Side-chain choices in a minibinder for NADH-quinone oxidoreductase subunit C

A helical tryptophan, one turn from a glutamate, is the landmark of this site on NADH-quinone oxidoreductase subunit C from a Deltaproteobacteria bacterium. The binder is an 85-residue minibinder. All structures and binding outcomes here are computed, and none has been checked by experiment.

Target sequence: MAETQTPVDRLKSKFPASILEVTTFRDEVTVIVAKKDILEICRFLYSDPDLQYQFLTDLCGLDFLPEPPRFGIVYLLYSMRNNQRLRLKARVAEGESISSVESVWKAANWLEREAYDLFGIPFDHHPDLRRILLWDGYEGHPMRKDYPVEGPDFDKPFVPEV

Starting binder: MFSDDGRFRVLRISGIRTELLDPDGIEVTARVDIREIGTDLELSPIVRFIIPADASERAIREMAGLRGLHEGDVFLDQVERLARS

This is the structural model for those sequences.
Amino acid sequence: MAETQTPVDRLKSKFPASILEVTTFRDEVTVIVAKKDILEICRFLYSDPDLQYQFLTDLCGLDFLPEPPRFGIVYLLYSMRNNQRLRLKARVAEGESISSVESVWKAANWLEREAYDLFGIPFDHHPDLRRILLWDGYEGHPMRKDYPVEGPDFDKPFVPEV
Amino acid sequence: MFSDDGRFRVLRISGIRTELLDPDGIEVTARVDIREIGTDLELSPIVRFIIPADASERAIREMAGLRGLHEGDVFLDQVERLARS
Repeated sequence: MAETQTPVDRLKSKFPASILEVTTFRDEVTVIVAKKDILEICRFLYSDPDLQYQFLTDLCGLDFLPEPPRFGIVYLLYSMRNNQRLRLKARVAEGESISSVESVWKAANWLEREAYDLFGIPFDHHPDLRRILLWDGYEGHPMRKDYPVEGPDFDKPFVPEV
Repeated sequence: MFSDDGRFRVLRISGIRTELLDPDGIEVTARVDIREIGTDLELSPIVRFIIPADASERAIREMAGLRGLHEGDVFLDQVERLARS
């Protein structure tokens, strides 16, 4: 008799329609989830007594151009209780948005602003979604694959003068 | 690089190392030397972050700088909170 379910097993049990793919790379598990359920999945991972993924250690945007849905978001989660890491990924079509998870982990506040600034991925219900890089004339989303390499922003100093 | 808080500037980024996280992403570790605007305070946070696996060297440095500036702002917020307690 299995005494414990893996985090993946618990996710599939709770959200059977929202778990789109599970992959493993060098013993690290990644779960691809439907973007519409990201907030509820994160709430479950945070609060479930046997999971307790109470740390969001990183969040990053991805650009899959030319493959739709164009954007992705990677969430790196950690459970201190279980000493286990988990990656979530969600795909977001160009022109669409995804729910903020700031209400689950305060660390998401700045990290979602970063992804918004660098990739242009909007986060619904983020309490203060605005750009971090605030140069006048700093346009576009510099981590997008179609961001100009030789445009005006390319000539501006990345590292401020000493 | 300039953030909306504008409290630090990046002096240099060094020691960049990358490790494949999965096919889509890499983990970057770098040292970011920063200086508070208007003072002689310098910090050298080690930043660790995920970036797309196909990111250019320039994109890696830009993100490292942004993460370093954020570390500086977090540090100052913590110091200010402790000074009030």

Each mutant is built on and compared with the parent sequence, meaning the best design so far. Changes are always in the binder.

1. With F2L/R67F, interaction with the target is predicted to be strongly disfavoured. In the parent, loop residue Phe2 rests on target Leu134 and Trp135, while helix residue Arg67 lies against target Trp110 and forms salt bridges with Asp58 and Glu114. The mutant cannot be placed reliably. Phenylalanine cannot replace those charge pairs, though either change could contribute.

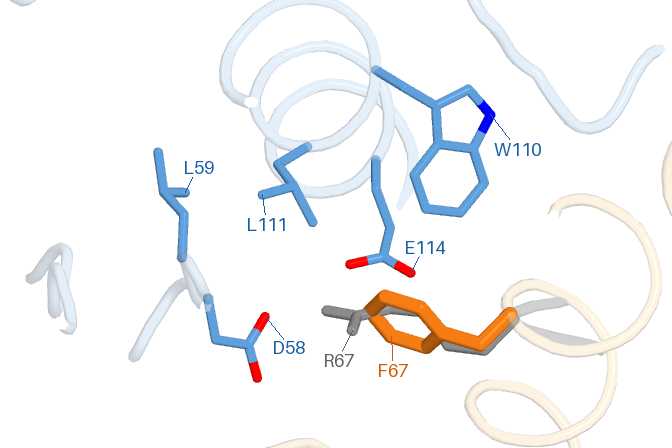
R67F, overlaid on the parent's pose, with the old side chain gray, the new one orange and target residues including Asp58, Trp110 and Glu114 blue. Dashes in these pictures mark polar contacts in a single prediction; the text follows the consensus of the predictions, so the two can differ.

2. Predicted binding by D24R falls far behind the parent's. Binder Asp24 sits in a loop against target Leu62 and Phe64 and pairs with Lys89. No dependable pose emerges, plausibly because arginine puts a larger, positive side chain beside that lysine.

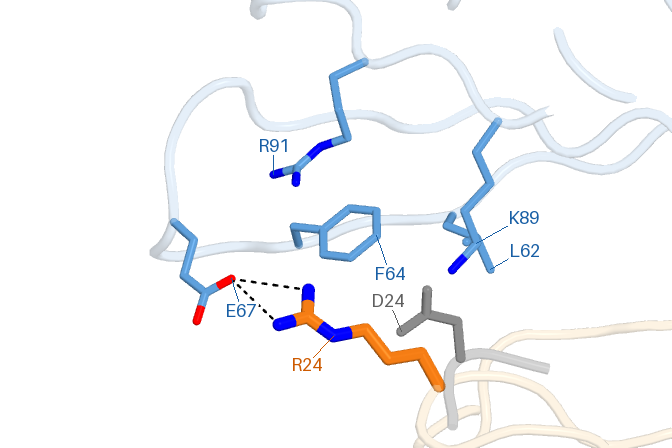
D24R near target Leu62, Phe64 and Lys89.

3. Under E62R/R67D, the interface is expected to become much weaker. Binder Glu62, in the helix, originally touches target Phe158. The mutant's placement is uncertain, but its Asp67 would face target Asp58 and Glu114, so repulsion is a likely contributor.

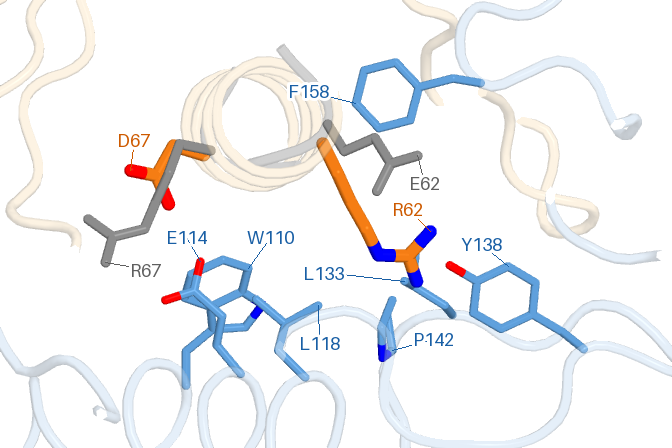
E62R/R67D, overlaid on the parent's pose, near target Trp110, Glu114 and Phe158.

4. F2L/R58E versus the parent sequence: weaker, as modelled. Binder Leu2 only grazes target Leu134 and misses Trp135. In the helix, Arg58 had leaned on target Phe154 and hydrogen-bonded to its backbone, whereas Glu58 finds no lasting partner. The loss is milder than in mutant 1, which shares F2L, suggesting that R67F did real damage there.

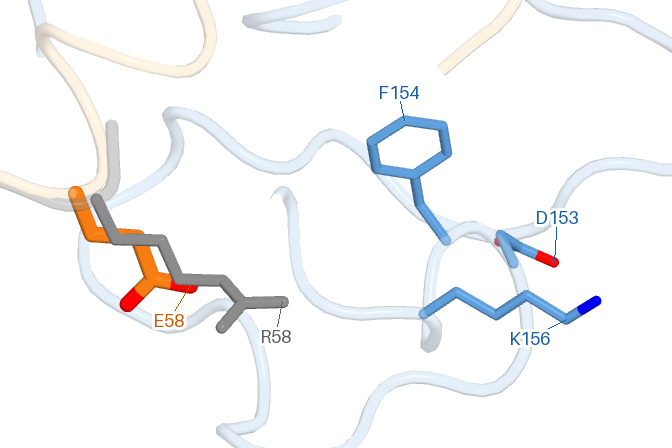
R58E near target Asp153, Phe154 and Lys156.

5. For R9W/R67M, predicted affinity worsens sharply. Binder Arg9, in the first strand, has no consistent target contact, and the mutant gives no trustworthy pose. Methionine keeps much of Arg67's length without its charge, which again points to the salt bridges, although Trp9 might also disturb the fold.

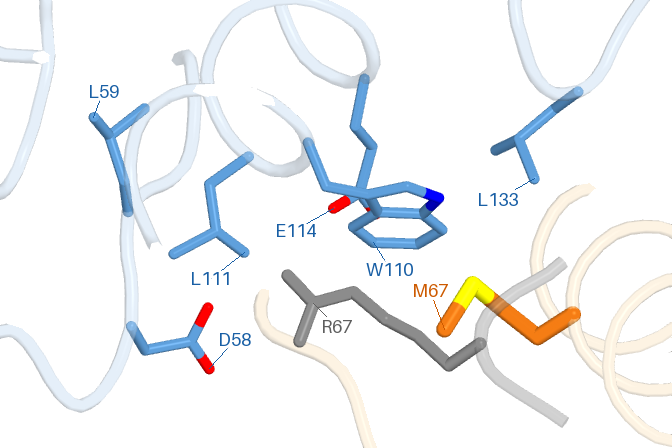
R67M near target Asp58, Trp110 and Glu114.

6. With I51Y, the computed interaction is heavily disfavoured. Binder Ile51, in the fourth strand, sits against target Met143, and both its neighbours also touch the target. Tyrosine may be too bulky here, but without a reliable pose that remains a guess.

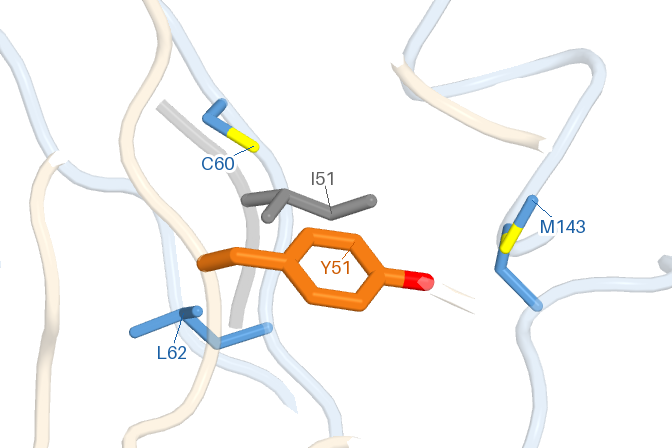
I51Y near target Cys60, Leu62 and Met143.

7. Modelled binding by D54Q/R67H trails the parent's by a wide margin. Binder loop residue Asp54 had a salt bridge with target Lys145, which Gln54 hardly reaches. Binder His67 touches target Trp110 and hydrogen-bonds to Glu114, but replaces neither of arginine's salt bridges. The binder also shifts, and its Asp4 loses the bridges to target Arg113 and Arg130. Losing so much charge pairing probably explains the drop.

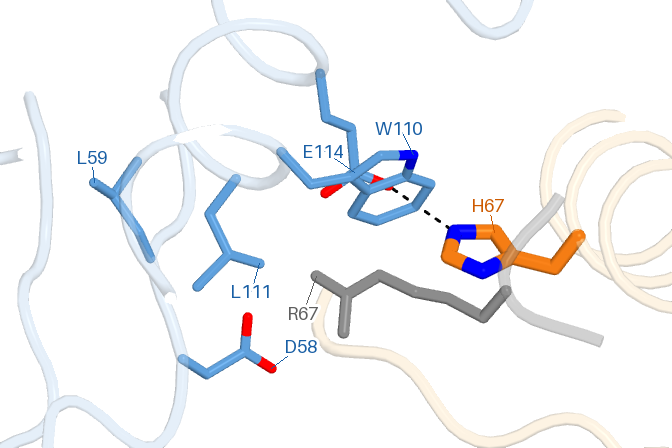
R67H near target Asp58, Trp110 and Glu114.

8. Under D54E, the interface is predicted to weaken. Binder Glu54 keeps the charge, yet only brushes target Lys145 and Asp63. Despite some new packing elsewhere, binder Asp4 loses its bridge to target Arg113, and binder His70 its hydrogen bond to target Trp110. Side-chain length seems to matter at position 54.

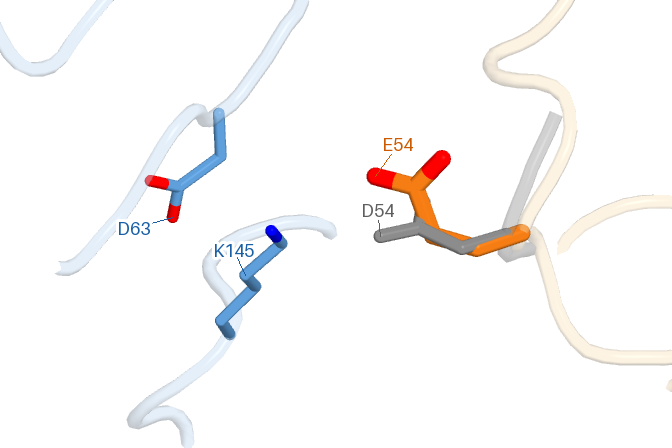
D54E near target Asp63 and Lys145.

9. L21W/E62M versus the parent sequence: about equivalent in predicted binding. In the binder's second strand, Trp21 settles on target Leu76 and Arg87, which Leu21 only skimmed. Binder Met62 trades target Phe158 for Leu133, Trp135 and Pro142, while binder Ile50 stops packing against target Asp58. The added contact brings no net gain, and the parent stays.

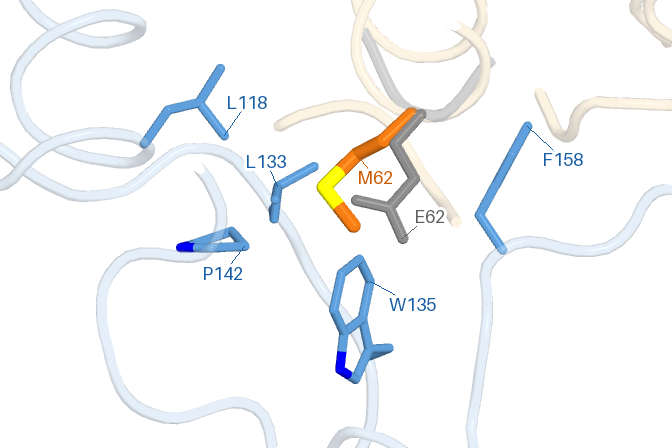
E62M near target Leu133, Trp135, Pro142 and Phe158.

10. For D22S/F49Y, computed affinity drops steeply. Binder Asp22, in the second strand, lies on target Phe25 and bridges Arg87 and Lys89, whereas Ser22 merely grazes Phe25 and Arg87. Binder position 49, in the fourth strand, scarcely meets target Asp58 with either ring, so the missing acid is the likelier cause.

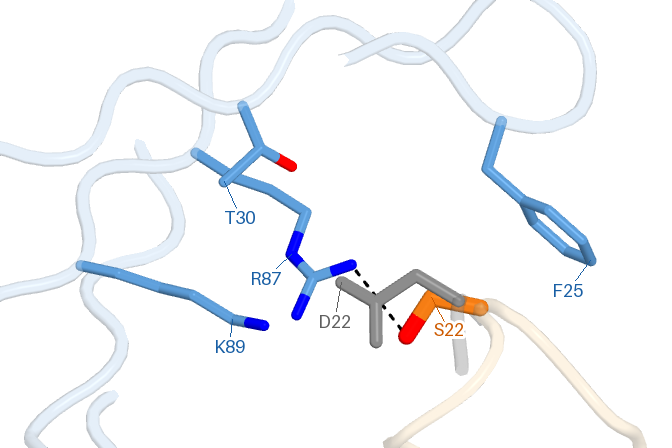
D22S near target Phe25, Arg87 and Lys89.

11. With E62L, interaction with the target is predicted to be favoured. Binder Leu62 nestles against target Pro142 and Phe154 instead of Phe158, although binder Arg58 loses its hydrogen bond to the target backbone. This nonpolar patch probably suits leucine better than a carboxylate. Methionine gave no gain in mutant 9, so shape may matter too, or L21W masked a benefit. E62L is carried forward.

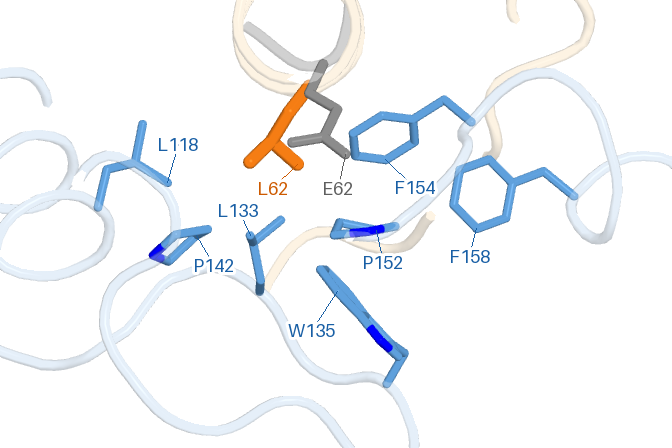
E62L near target Pro142, Phe154 and Phe158.

12. Predicted binding by D4E/H70F trails the new parent's. Binder loop residue Asp4 had bridged target Arg113 and Arg130 and made a backbone hydrogen bond with Ile132, and Glu4 keeps none of this. In the helix, Phe70 touches target Trp110, Ile132 and Leu133 but lacks histidine's hydrogen bond to Trp110. The added packing apparently cannot repay those polar losses.

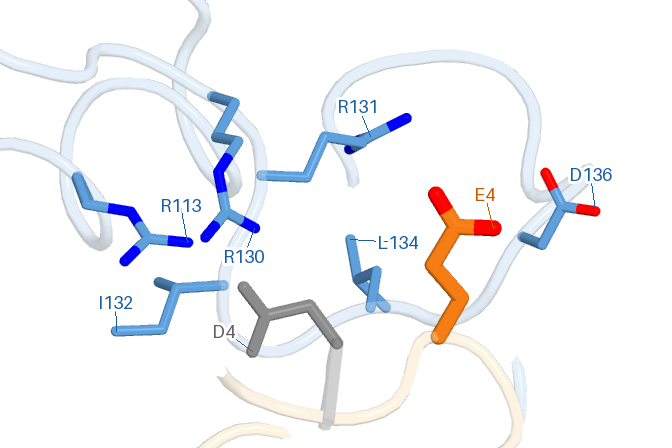
D4E near target Arg113, Arg130 and Ile132.

13. Under L21E/M63K, the interface is expected to strengthen. Binder Glu21 gives up leucine's packing on target Arg87 and only skims Phe25 and Arg26. In the helix, Lys63 rests on target Leu118, which Met63 hardly reached. Binder Asp24 gains a bridge to target Arg87, while binder Asp22 loses one to Lys89. These trades do not clearly explain the gain. Both changes join the parent.

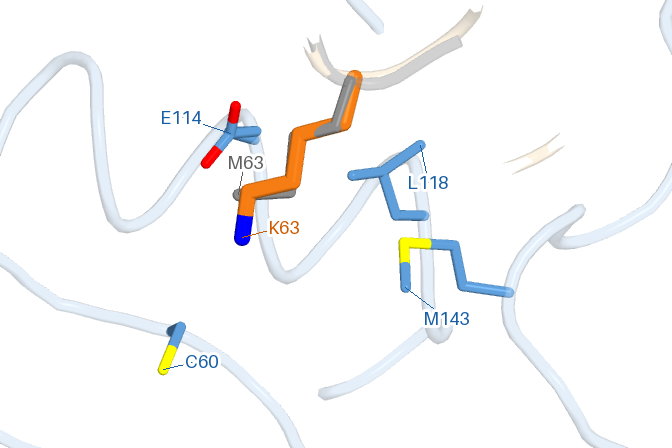
M63K near target Cys60, Glu114 and Leu118.

14. K63L/L66I versus the parent sequence: weaker, by prediction. Binder Leu63 contacts target Glu114 rather than Leu118. One turn along, Ile66 keeps leucine's contacts with target Trp110, Leu118 and Leu133 but loses Ile132. Binder Asp4 also loses its bonds to target Arg113 and Ile132. Removing a positive charge near Glu114 could be responsible, as could putting a beta-branched residue in the helix.

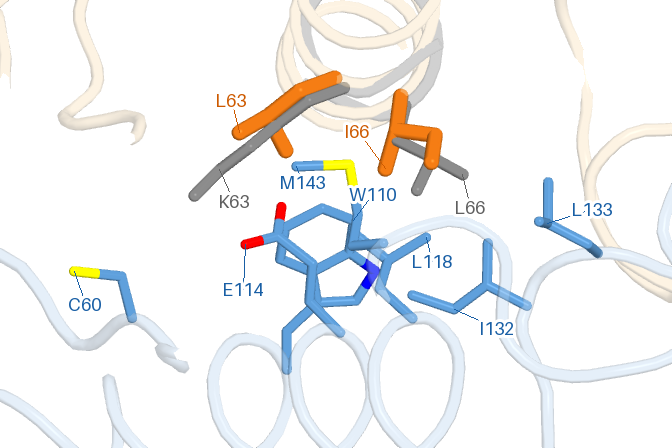
K63L/L66I near target Trp110, Glu114, Leu118 and Ile132.

15. For F2Y/A59Q, predicted affinity improves. In this parent, Phe2 only brushes the target, whereas Tyr2 lies on target Leu134 and pairs with it backbone to backbone. In the helix, Ala59 had no stable contact, but Gln59 hydrogen-bonds to the backbone of target Pro142 and touches Met143. Either change could supply the gain, and both are kept.

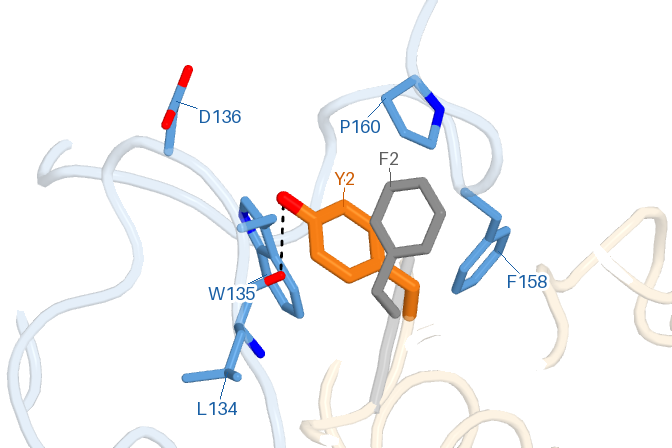
F2Y near target Leu134, Trp135 and Phe158.

The best design overall is mutant 15, which carries F2Y/L21E/A59Q/E62L/M63K and is predicted to bind far better than the start. In its model, binder Glu21 forms a salt bridge with target Arg87, and binder Lys63 with target Glu114.

Final binder: MYSDDGRFRVLRISGIRTELEDPDGIEVTARVDIREIGTDLELSPIVRFIIPADASERQIRLKAGLRGLHEGDVFLDQVERLARS

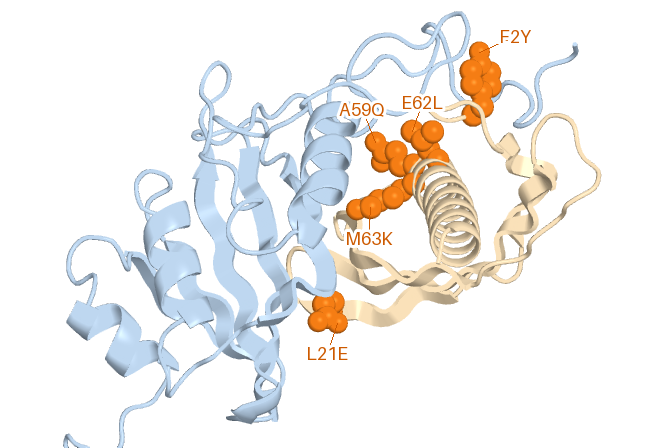
The whole final complex, with the target pale blue, the binder pale orange and side chains that differ from the start as orange spheres.

Against this target, the predictions favour matched charges around a nonpolar centre. Keep binder Arg67 facing target Asp58 and Glu114. Keep aspartates at binder position 4 for target Arg113 and Arg130, at 22 and 24 for Arg87 and Lys89, and at 54 for Lys145. For packing, the models favour binder Ile51 on target Met143, Leu62 on Pro142 and Phe154, and Leu66 beside Trp110. Binder Tyr2 with Gln59, and Glu21 with Lys63, are supported only as pairs.

Avoid arginine at binder position 24, tyrosine at 51 and glutamate at 54, each of which lowers predicted binding on its own. Replacing binder Asp4, Asp22, Arg58, Leu66, Arg67 or His70 also looks costly, though that evidence comes only from double mutants.